# Reshaping a nanobody's interface, side chain by side chain

The surface this nanobody covers is a hydrophobic patch, formed by a helix and a neighbouring loop and bordered by acidic side chains. It belongs to D-alanine--poly(phosphoribitol) ligase subunit 2 from Solirubrobacterales. All structures and binding effects described here are predicted, not measured.

Target sequence: MSGPQALEPIVGDLIREAIQVDVPAVDTDLIETGLLDSLALVTLITELEREFGFQLPLDDFDVERFRTVERIAAFVAEHRPEAEGSAA

Starting nanobody: EVQLVESGGGTVQPGGSLRLSCEVSGTSVRIGLLGWDRQAPGKQRELVATINNNGKINYADSVKGRFAISRDKDKNTVYLEMNNLKPEDTAVYYCDVIYYDYRGGSWGASWGQGTQVTVSS

In silico complex, binder last:
């Protein structure tokens, strides 16, 4: 498996480690459930950039990309530098 | 350091309206996201609305269609217009910012003191 779905367990683990939140499903809305506030989001962004080696676009910050583990994984797949053998 | 000063809270009846204001100031930072969080009694703090540098807006589903966030580019002020208020909107509302600090090379967050909004019949 080489698509964004392969990143979902990694993103879930990173959320648990970074902001102390166990997300029950990959489609759980982190904003609507109150699991992700502004501080948690900053912490998450910092760890995503460190783990995956990219920089968030400062001028096009899109909260919708962070609503779920699925969306975060898709965002990471789109922005990380790896392209070999995957849809990245 | 980023500083945020909120105003505009108060008590209204259900169906009423309020406009919150927040003046944002800071040096050596690039603002990535401005917004409003709220915390109701006995509940966790939650994102309500955000606006980015390109004017892209996001709302929590619970307020979509009732709340409107906007930014005054000249005054570096962010607003939250709240219409058709309901008792479940009762909370302390915090203006907040997600920013990048060029001195430290890191993301940060700041929020104001909060302003109370109470919706009661």
């Amino acid at each position: 498996m080489s698509g964004p779905q392969a990143l979902e367990p990694i993103v879930g683990d990173l959320i648990r480690e970074a902001i102390q939140v166990d997300v029950p499903a990959v489609d759980t809305d982190l904003i609507e459930t109150g699991l992700l506030d502004s501080l948690a989001l900053v912490t998450l962004i910092t760890e995503l950039e460190r783990e995956f080696g990219f920089q968030l676009p400062l001028d096009d910050f899109d909260v919708e990309r962070f609503r779920t583990v699925e969306r975060i994984a898709a965002f990471v797949a789109e922005h990380r530098p790896e392209a070999e053998g995957s849809a990245a | 350091e980023v500083q945020l000063v909120e105003s505009g809270g108060g008590t209204v009846q259900p169906g009423g309206s309020l406009r919150l204001s927040c003046e944002v100031s800071g040096t050596s930072v690039r603002i990535g996201l401005l917004g409003w969080d709220r915390q109701a009694p006995g509940k966790q703090r939650e994102l309500v609305a955000t606006i980015n540098n390109n004017g892209k807006i996001n709302y929590a589903d619970s307020v979509k269609g009732r709340f409107a966030i906007s930014r005054d580019k000249d005054k570096n002020t962010v607003y939250l217009e709240m219409n058709n208020l309901k008792p479940e909107d009762t909370a302390v509302y915090y203006c907040d910012v997600i920013y990048y600090d060029y001195r430290g090379g890191s993301w940060g967050a700041s929020w104001g003191q909060g302003t109370q909004v109470t919706v009661s019949s």

Residues are numbered sequentially along each chain, not by an antibody convention. The patch includes the target's Leu39, Leu41, Val42, Leu56, Leu58, Phe61 and Val63, with Glu49, Asp59, Asp60, Asp62 and Glu64 around it. The binder's three recognition loops, CDR1, CDR2 and CDR3, all touch this surface. Each variant is compared with its parent, the best design up to that point.

## 1. Leu33Tyr/Asn53Glu/Asp96Asn

With Leu33Tyr/Asn53Glu/Asp96Asn, the binder is expected to bind about as tightly as before. In CDR1, Tyr33 extends leucine's contact with target Phe61 to Leu41 and Val63. In CDR2, Glu53 gives up asparagine's hydrogen bond to target Asp59, while Asn96 in CDR3 keeps the bond to target Ser38. Gain and loss may cancel, and the parent stays.

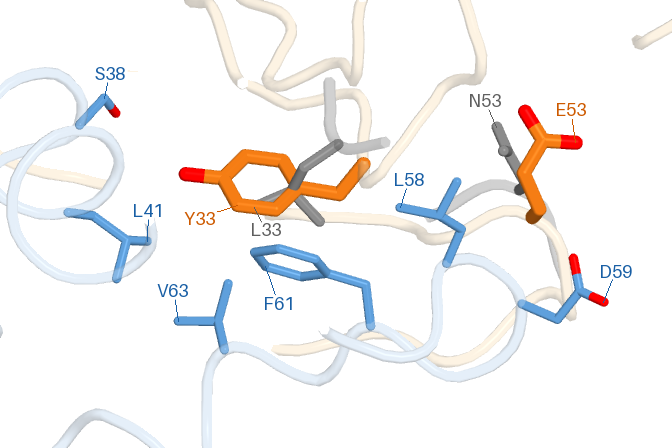
Leu33Tyr and Asn53Glu near target Leu41, Asp59, Phe61 and Val63, with old side chains gray, new ones orange and target residues blue. Throughout, dashed lines are the polar contacts of just the one model drawn; only those that persist from model to model count as bonds in the text.

## 2. Leu33Val/Thr50Ser/Asn52Phe

Introduced into this binder, Leu33Val/Thr50Ser/Asn52Phe is a major setback for predicted binding. The variant has no reliable placement on the target. In the parent, Leu33 and Asn52 both lie against target Phe61, Asn52 hydrogen-bonds to its backbone, and Thr50 grazes target Val63. Phenylalanine's side chain cannot make that bond and valine has less reach, so either could contribute.

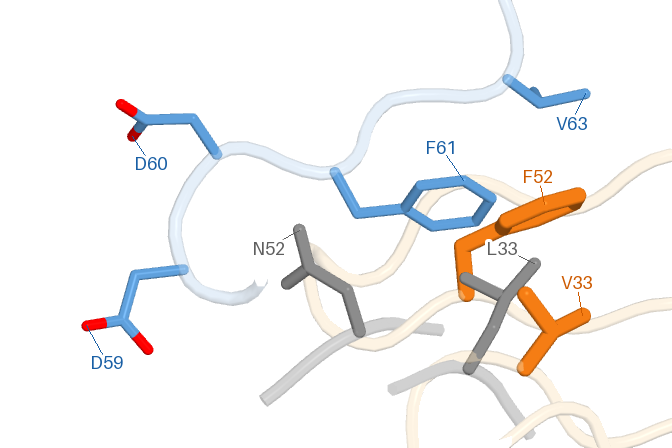
Asn52Phe and Leu33Val beside target Asp59, Asp60, Phe61 and Val63.

## 3. Asn52Thr/Tyr59Ser/Asp96Gly

If you make Asn52Thr/Tyr59Ser/Asp96Gly, predicted binding goes down. The binding geometry is again uncertain. Threonine may be too short to reproduce Asn52's bond to the target backbone, and glycine has no side chain to offer target Ser38. The binder's Tyr59 only brushes target Arg67 in the parent.

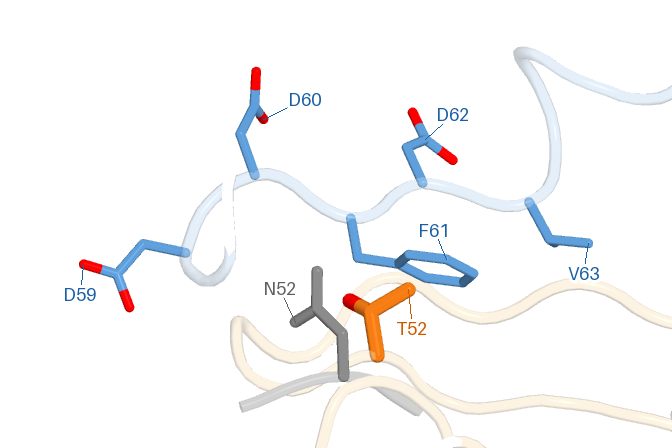
Asn52Thr beside the target stretch from Asp59 to Val63.

## 4. Arg30Ser/Leu33Ile/Ile98Arg

Modelling Arg30Ser/Leu33Ile/Ile98Arg suggests much poorer binding. No dependable complex emerges, leaving only the parent's contacts as a guide. There, Arg30 in CDR1 forms a salt bridge with target Asp59, Leu33 touches target Phe61, and Ile98 in CDR3 nestles among target Ser38, Leu41, Val42 and Phe61. Losing an ion pair while putting a charge into a greasy site would plausibly be costly.

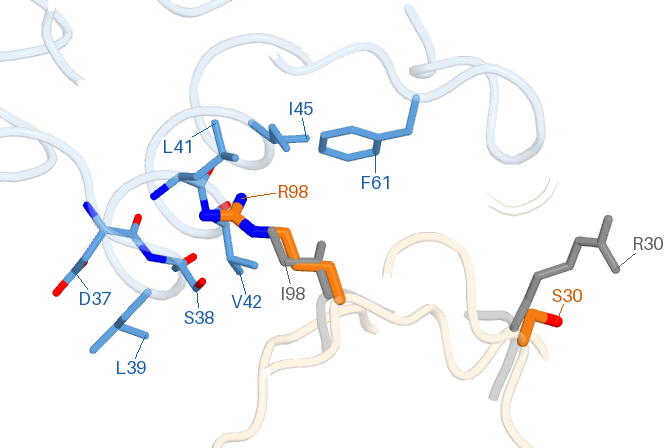
Ile98Arg and Arg30Ser laid onto the parent's pose, with target Ser38, Leu41, Val42 and Phe61.

## 5. Gly108Ala

After Gly108Ala, the binder is predicted to bind much as before. This CDR3 position only skims target Val42, with or without the methyl group. Elsewhere, the binder's framework Asp37 gains a hydrogen bond to the backbone of target Ser38 but approaches the like charge of the target's own Asp37. The parent is retained.

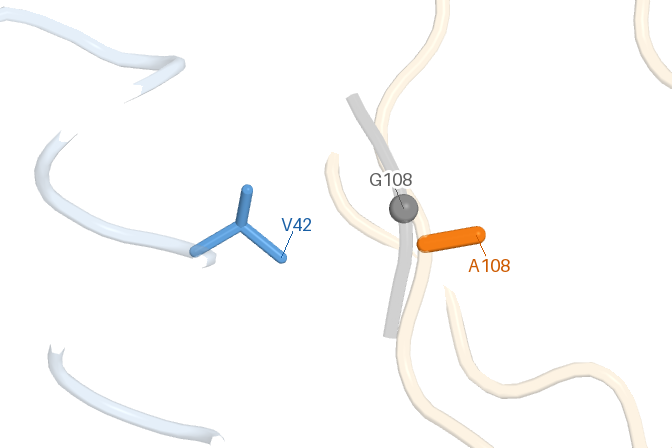
Gly108Ala next to target Val42.

## 6. Arg30Lys

Were the binder to take on Arg30Lys, the expected result would be essentially no change in binding. Lysine, like arginine, rests on target Leu58 and pairs with target Asp59. Both offer a hydrocarbon stem with a positive tip, which suits a leucine beside an aspartate. Arg30 stays.

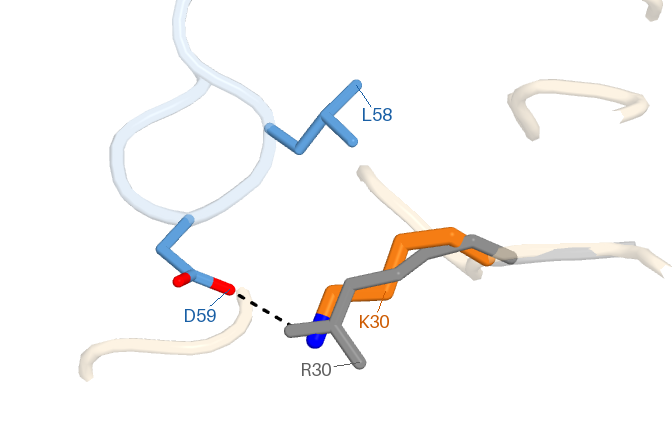
Arg30Lys with target Leu58 and Asp59.

## 7. Gly108Gln

With Gly108Gln, the binder is expected to hold on about as well as its parent. Even this longer side chain hardly meets target Val42, suggesting a permissive position. The binder's Asp37 shifts as in variant 5, and its Asn58 gains a hydrogen bond to target Arg67, without a net benefit. The change is not kept.

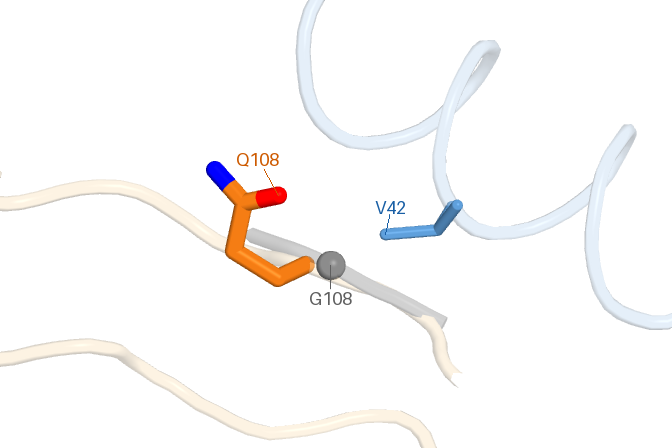
Gly108Gln next to target Val42.

## 8. Asn58Ser

Introduced alone, Asn58Ser is an improvement for predicted binding. In CDR2, asparagine hydrogen-bonds to target Asp62 and lies against Val63 and Glu64. Serine keeps the Val63 contact and bonds to Glu64 instead, so a short hydroxyl may fit this acidic edge better. In CDR3, Tyr100 also trades packing against target Leu58 for a hydrogen bond to target Gln55. This variant becomes the parent.

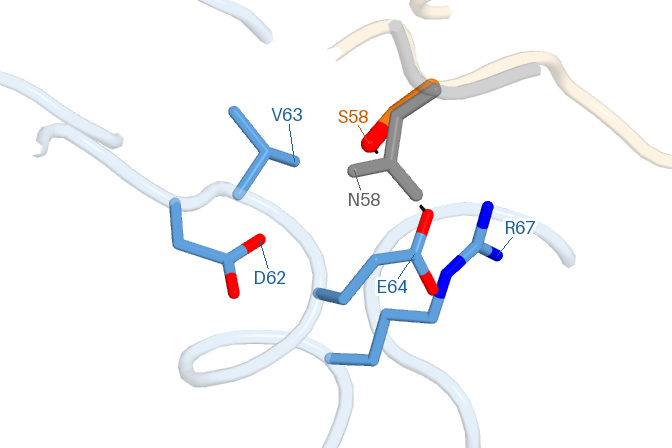
Asn58Ser among target Asp62, Val63, Glu64 and Arg67.

## 9. Ser28Asp/Tyr100Trp/Gly108Ala

If you make Ser28Asp/Tyr100Trp/Gly108Ala, computed binding goes up. Trp100 exchanges tyrosine's bond to target Gln55 for packing against target Leu58, a natural partner for a broad aromatic ring. Position 28 in CDR1 makes no lasting contact either way, Ala108 still skims target Val42, and the binder's Trp107 loses its packing against target Glu49. Trp100 is a plausible source of the gain, but is not tested alone. All three changes carry forward.

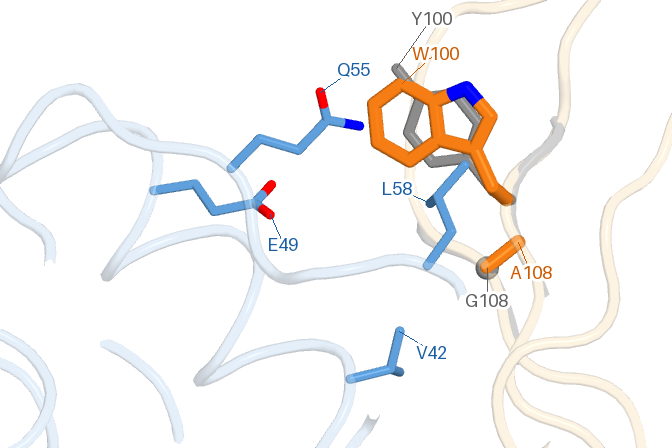
Tyr100Trp and Gly108Ala with target Val42, Glu49, Gln55 and Leu58.

## 10. Arg30Ile/Gly32Ala/Ala109Pro

Modelling Arg30Ile/Gly32Ala/Ala109Pro points to poorer binding. Ile30 still touches target Leu58 but cannot pair with Asp59, which also loses its hydrogen bond from the binder's Asn53. Ala32 in CDR1 presses on target Phe61, where glycine only grazed, and Pro109 in CDR3 keeps alanine's contact with target Val42. The added packing apparently does not repay the loss of two polar partners for Asp59.

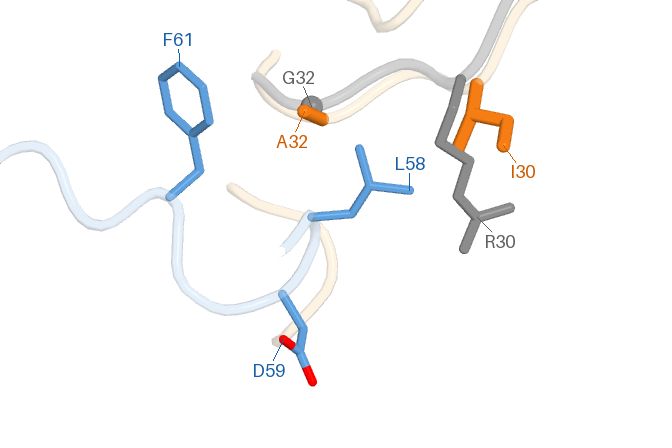
Arg30Ile and Gly32Ala beside target Leu58, Asp59 and Phe61.

## 11. Ile31Leu/Ser58Arg/Tyr59Gln

After Ile31Leu/Ser58Arg/Tyr59Gln, the binder is predicted to bind far more loosely. Arg58 gains a salt bridge to target Asp62 but drops serine's hydrogen bond to target Glu64. Gln59 loses the backbone bond that Tyr59 now makes to target Arg67, while position 31 remains marginal to target Leu58. The binder's Leu33 and Thr50 both come away from target Val63, perhaps because arginine's bulk disturbs the fit. A new salt bridge does not guarantee a better interface.

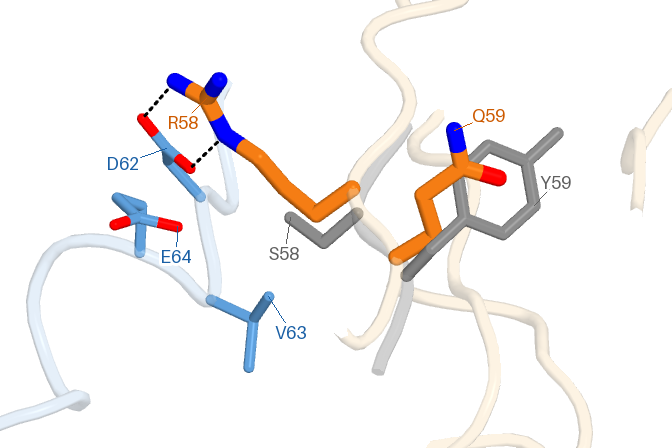
Ser58Arg and Tyr59Gln near target Asp62, Val63 and Glu64.

## 12. Asp96Gln/Ser106Arg/Ala109Pro

Were the binder to take on Asp96Gln/Ser106Arg/Ala109Pro, the predicted result would be an improvement in binding. Within CDR3, Gln96 lies against target Ser38 without aspartate's hydrogen bond, position 106 still has no steady contact, and Pro109 stays on target Val42. The binder's Lys56 gains a salt bridge to target Asp60. Its Asp37 leaves the like charge of target Asp37, giving up the bond to the Ser38 backbone.

Removing an acid and adding a base may suit this acidic target, though no single change can be credited. All three enter the new parent.

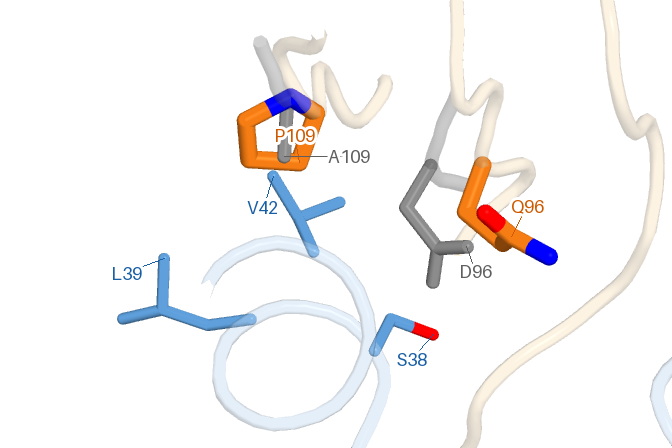
Ala109Pro and Asp96Gln with target Ser38, Leu39 and Val42.

## 13. Leu33Arg

With Leu33Arg, the binder is expected to bind much less tightly. The model cannot place it with confidence. The parent's Leu33 sits against target Phe61 and Val63, so this single change suggests that a charge is unwelcome on the hydrophobic patch, however acidic its surroundings.

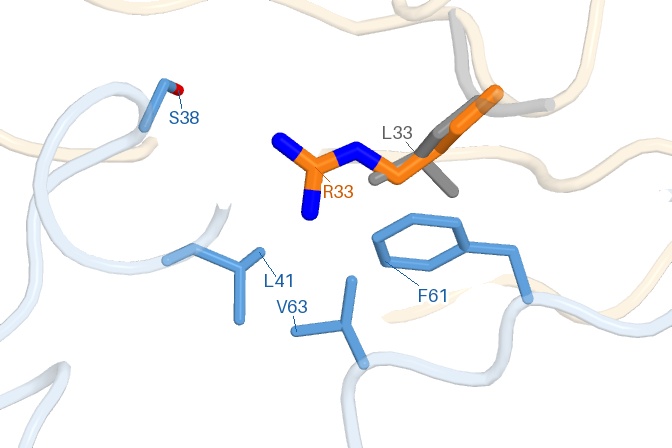
Leu33Arg laid onto the parent's pose, with target Ser38, Leu41, Phe61 and Val63.

## 14. Trp107His

Introduced into CDR3, Trp107His is a severe setback for computed binding. Tryptophan does two jobs, covering target Leu56, Leu58 and Phe61 while hydrogen-bonding to Glu49. The smaller histidine does neither and merely brushes target Val42. The binder's Ile98 also loses target Leu41, and a new contact between Pro109 and target Leu39 does not compensate. The full indole ring appears to be an anchor.

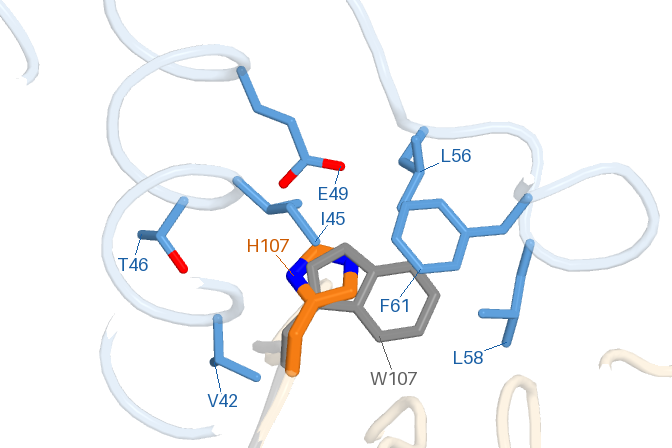
Trp107His among target Val42, Glu49, Leu56, Leu58 and Phe61.

## 15. Arg30Ile/Gly32Ala/Arg106Pro

If you make Arg30Ile/Gly32Ala/Arg106Pro, predicted binding falls sharply. As in variant 10, Ala32 meets target Phe61 and the salt bridge to target Asp59 disappears. The binder's Asn53 leaves Asp59 and its Asn52 stops packing against Phe61, although Trp107 gains target Ile45. Pro106 makes no steady contact but removes a positive charge and may constrain CDR3. The recurring loss around Asp59 casts suspicion on the shared pair of changes.

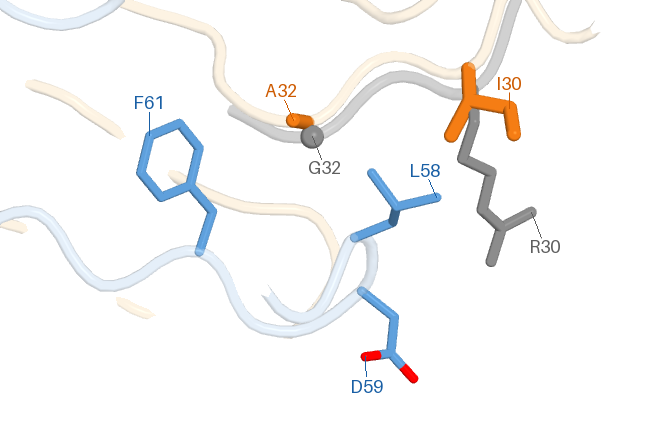
Arg30Ile and Gly32Ala with target Leu58, Asp59 and Phe61.

## 16. Gly32Arg/Gln96Arg/Ile98Ser

Modelling Gly32Arg/Gln96Arg/Ile98Ser suggests far weaker binding. The variant's position on the target is unresolved. Serine would remove much of Ile98's hydrophobic contact with target Leu41, Val42 and Phe61. The arginines might also crowd the interface, since the parent's Gly32 lies by target Leu58 and Phe61, and its Gln96 against target Ser38.

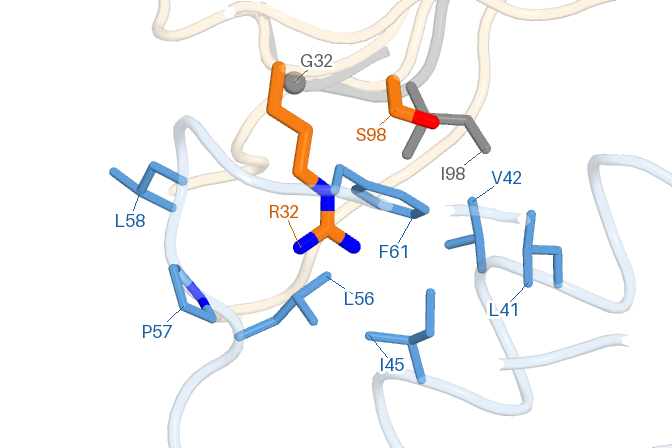
Gly32Arg and Ile98Ser laid onto the parent's pose, with target Leu41, Val42, Leu58 and Phe61.

## 17. Arg30Pro/Tyr59Ile/Pro109Thr

After Arg30Pro/Tyr59Ile/Pro109Thr, the binder is predicted to bind more loosely. Pro30 retains target Leu58 but forfeits the Asp59 salt bridge. Ile59 preserves the backbone bond to target Arg67, and Thr109 touches target Leu39 as well as Val42. Elsewhere, the binder's Asn54 and Lys56 release target Asp60, Trp100 leaves target Leu58, and the two Asp37 side chains draw close again. Poorer charge pairing is one reasonable explanation.

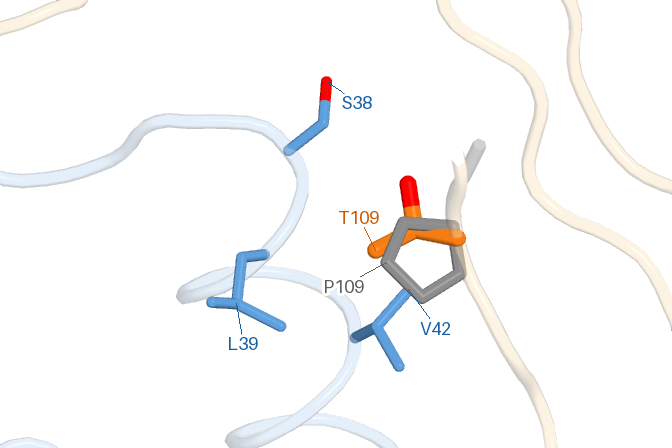
Pro109Thr beside target Ser38, Leu39 and Val42.

## 18. Leu33Gly/Tyr59Phe/Ile98Arg

Were the binder to take on Leu33Gly/Tyr59Phe/Ile98Arg, the expected result would be a large loss of binding. No trustworthy arrangement of the complex is found. Phe59 could in principle keep the backbone bond to target Arg67. The likelier problems are the other two changes, which remove one hydrophobic partner of target Phe61 and turn another into a charged residue.

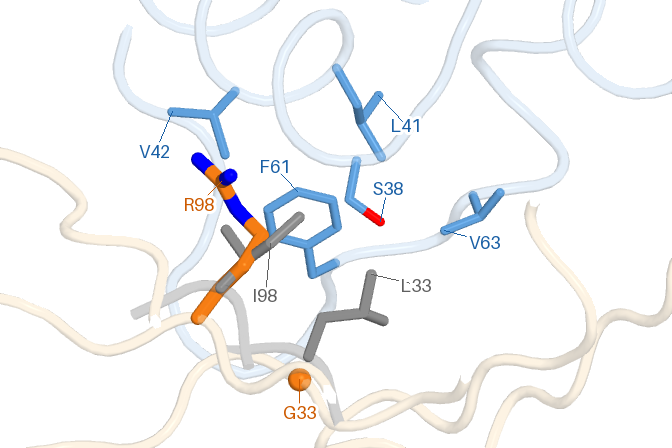
Ile98Arg and Leu33Gly laid onto the parent's pose, with target Leu41, Val42, Phe61 and Val63.

## 19. Leu33Phe

With Leu33Phe, the binder is expected to bind far less tightly. The ring adds target Leu41 to leucine's contacts with Phe61 and Val63. However, the binder's Arg30 and Asn53 both lose their polar links to target Asp59, and Asn52 no longer packs against Phe61. The ring may displace these neighbours in this parent. Size alone is not the explanation, because tyrosine is tolerated in variant 1, in an earlier parent and alongside other changes.

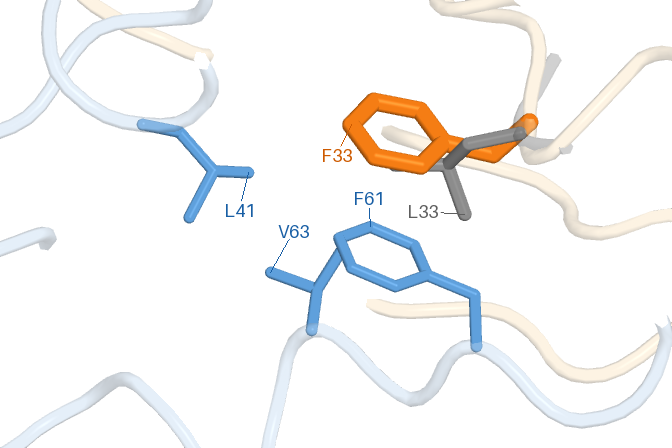
Leu33Phe among target Leu41, Phe61 and Val63.

## What this target wants from a binder

The best design is variant 12, which carries Ser28Asp/Asn58Ser/Asp96Gln/Tyr100Trp/Ser106Arg/Gly108Ala/Ala109Pro. Its interface is modelled with confidence, and it is predicted to bind far better than the starting nanobody.

Final sequence: EVQLVESGGGTVQPGGSLRLSCEVSGTDVRIGLLGWDRQAPGKQRELVATINNNGKISYADSVKGRFAISRDKDKNTVYLEMNNLKPEDTAVYYCQVIYWDYRGGRWAPSWGQGTQVTVSS

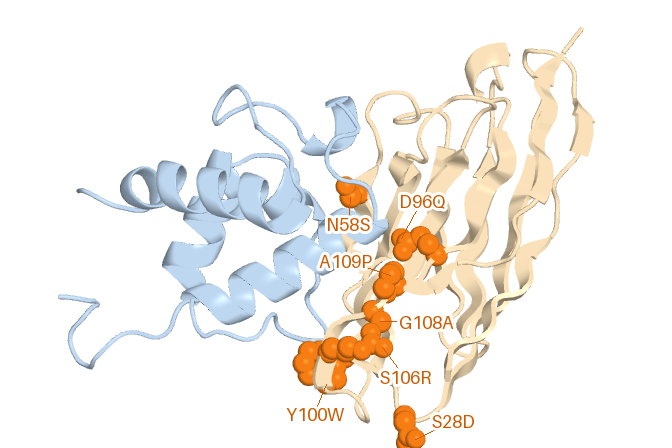
The final complex, with the target pale blue, the binder pale orange and the side chains that differ from the start as orange spheres.

At the centre, the predictions favor well-fitted hydrophobic side chains: the binder's Leu33, Ile98 and Trp107 around target Phe61, with Trp107 also bonding to target Glu49. Single changes support the roles of Leu33 and Trp107, while the evidence for Ile98, and for Trp100 on target Leu58, comes from combinations.

At the acidic rim, they favor positive charges and compact hydrogen-bond donors. Arginine or lysine at binder position 30 pairs with target Asp59, and Lys56 pairs with target Asp60 and Asp62. The binder's Asn52, Asn53 and Asn54 bond along the same target loop, and its Ser58 bonds to target Glu64. Binder position 108 accepts glycine, alanine or glutamine.

The predictions argue against putting charge into the hydrophobic patch, shrinking its large partners, or buying extra packing at the expense of the bonds to target Asp59.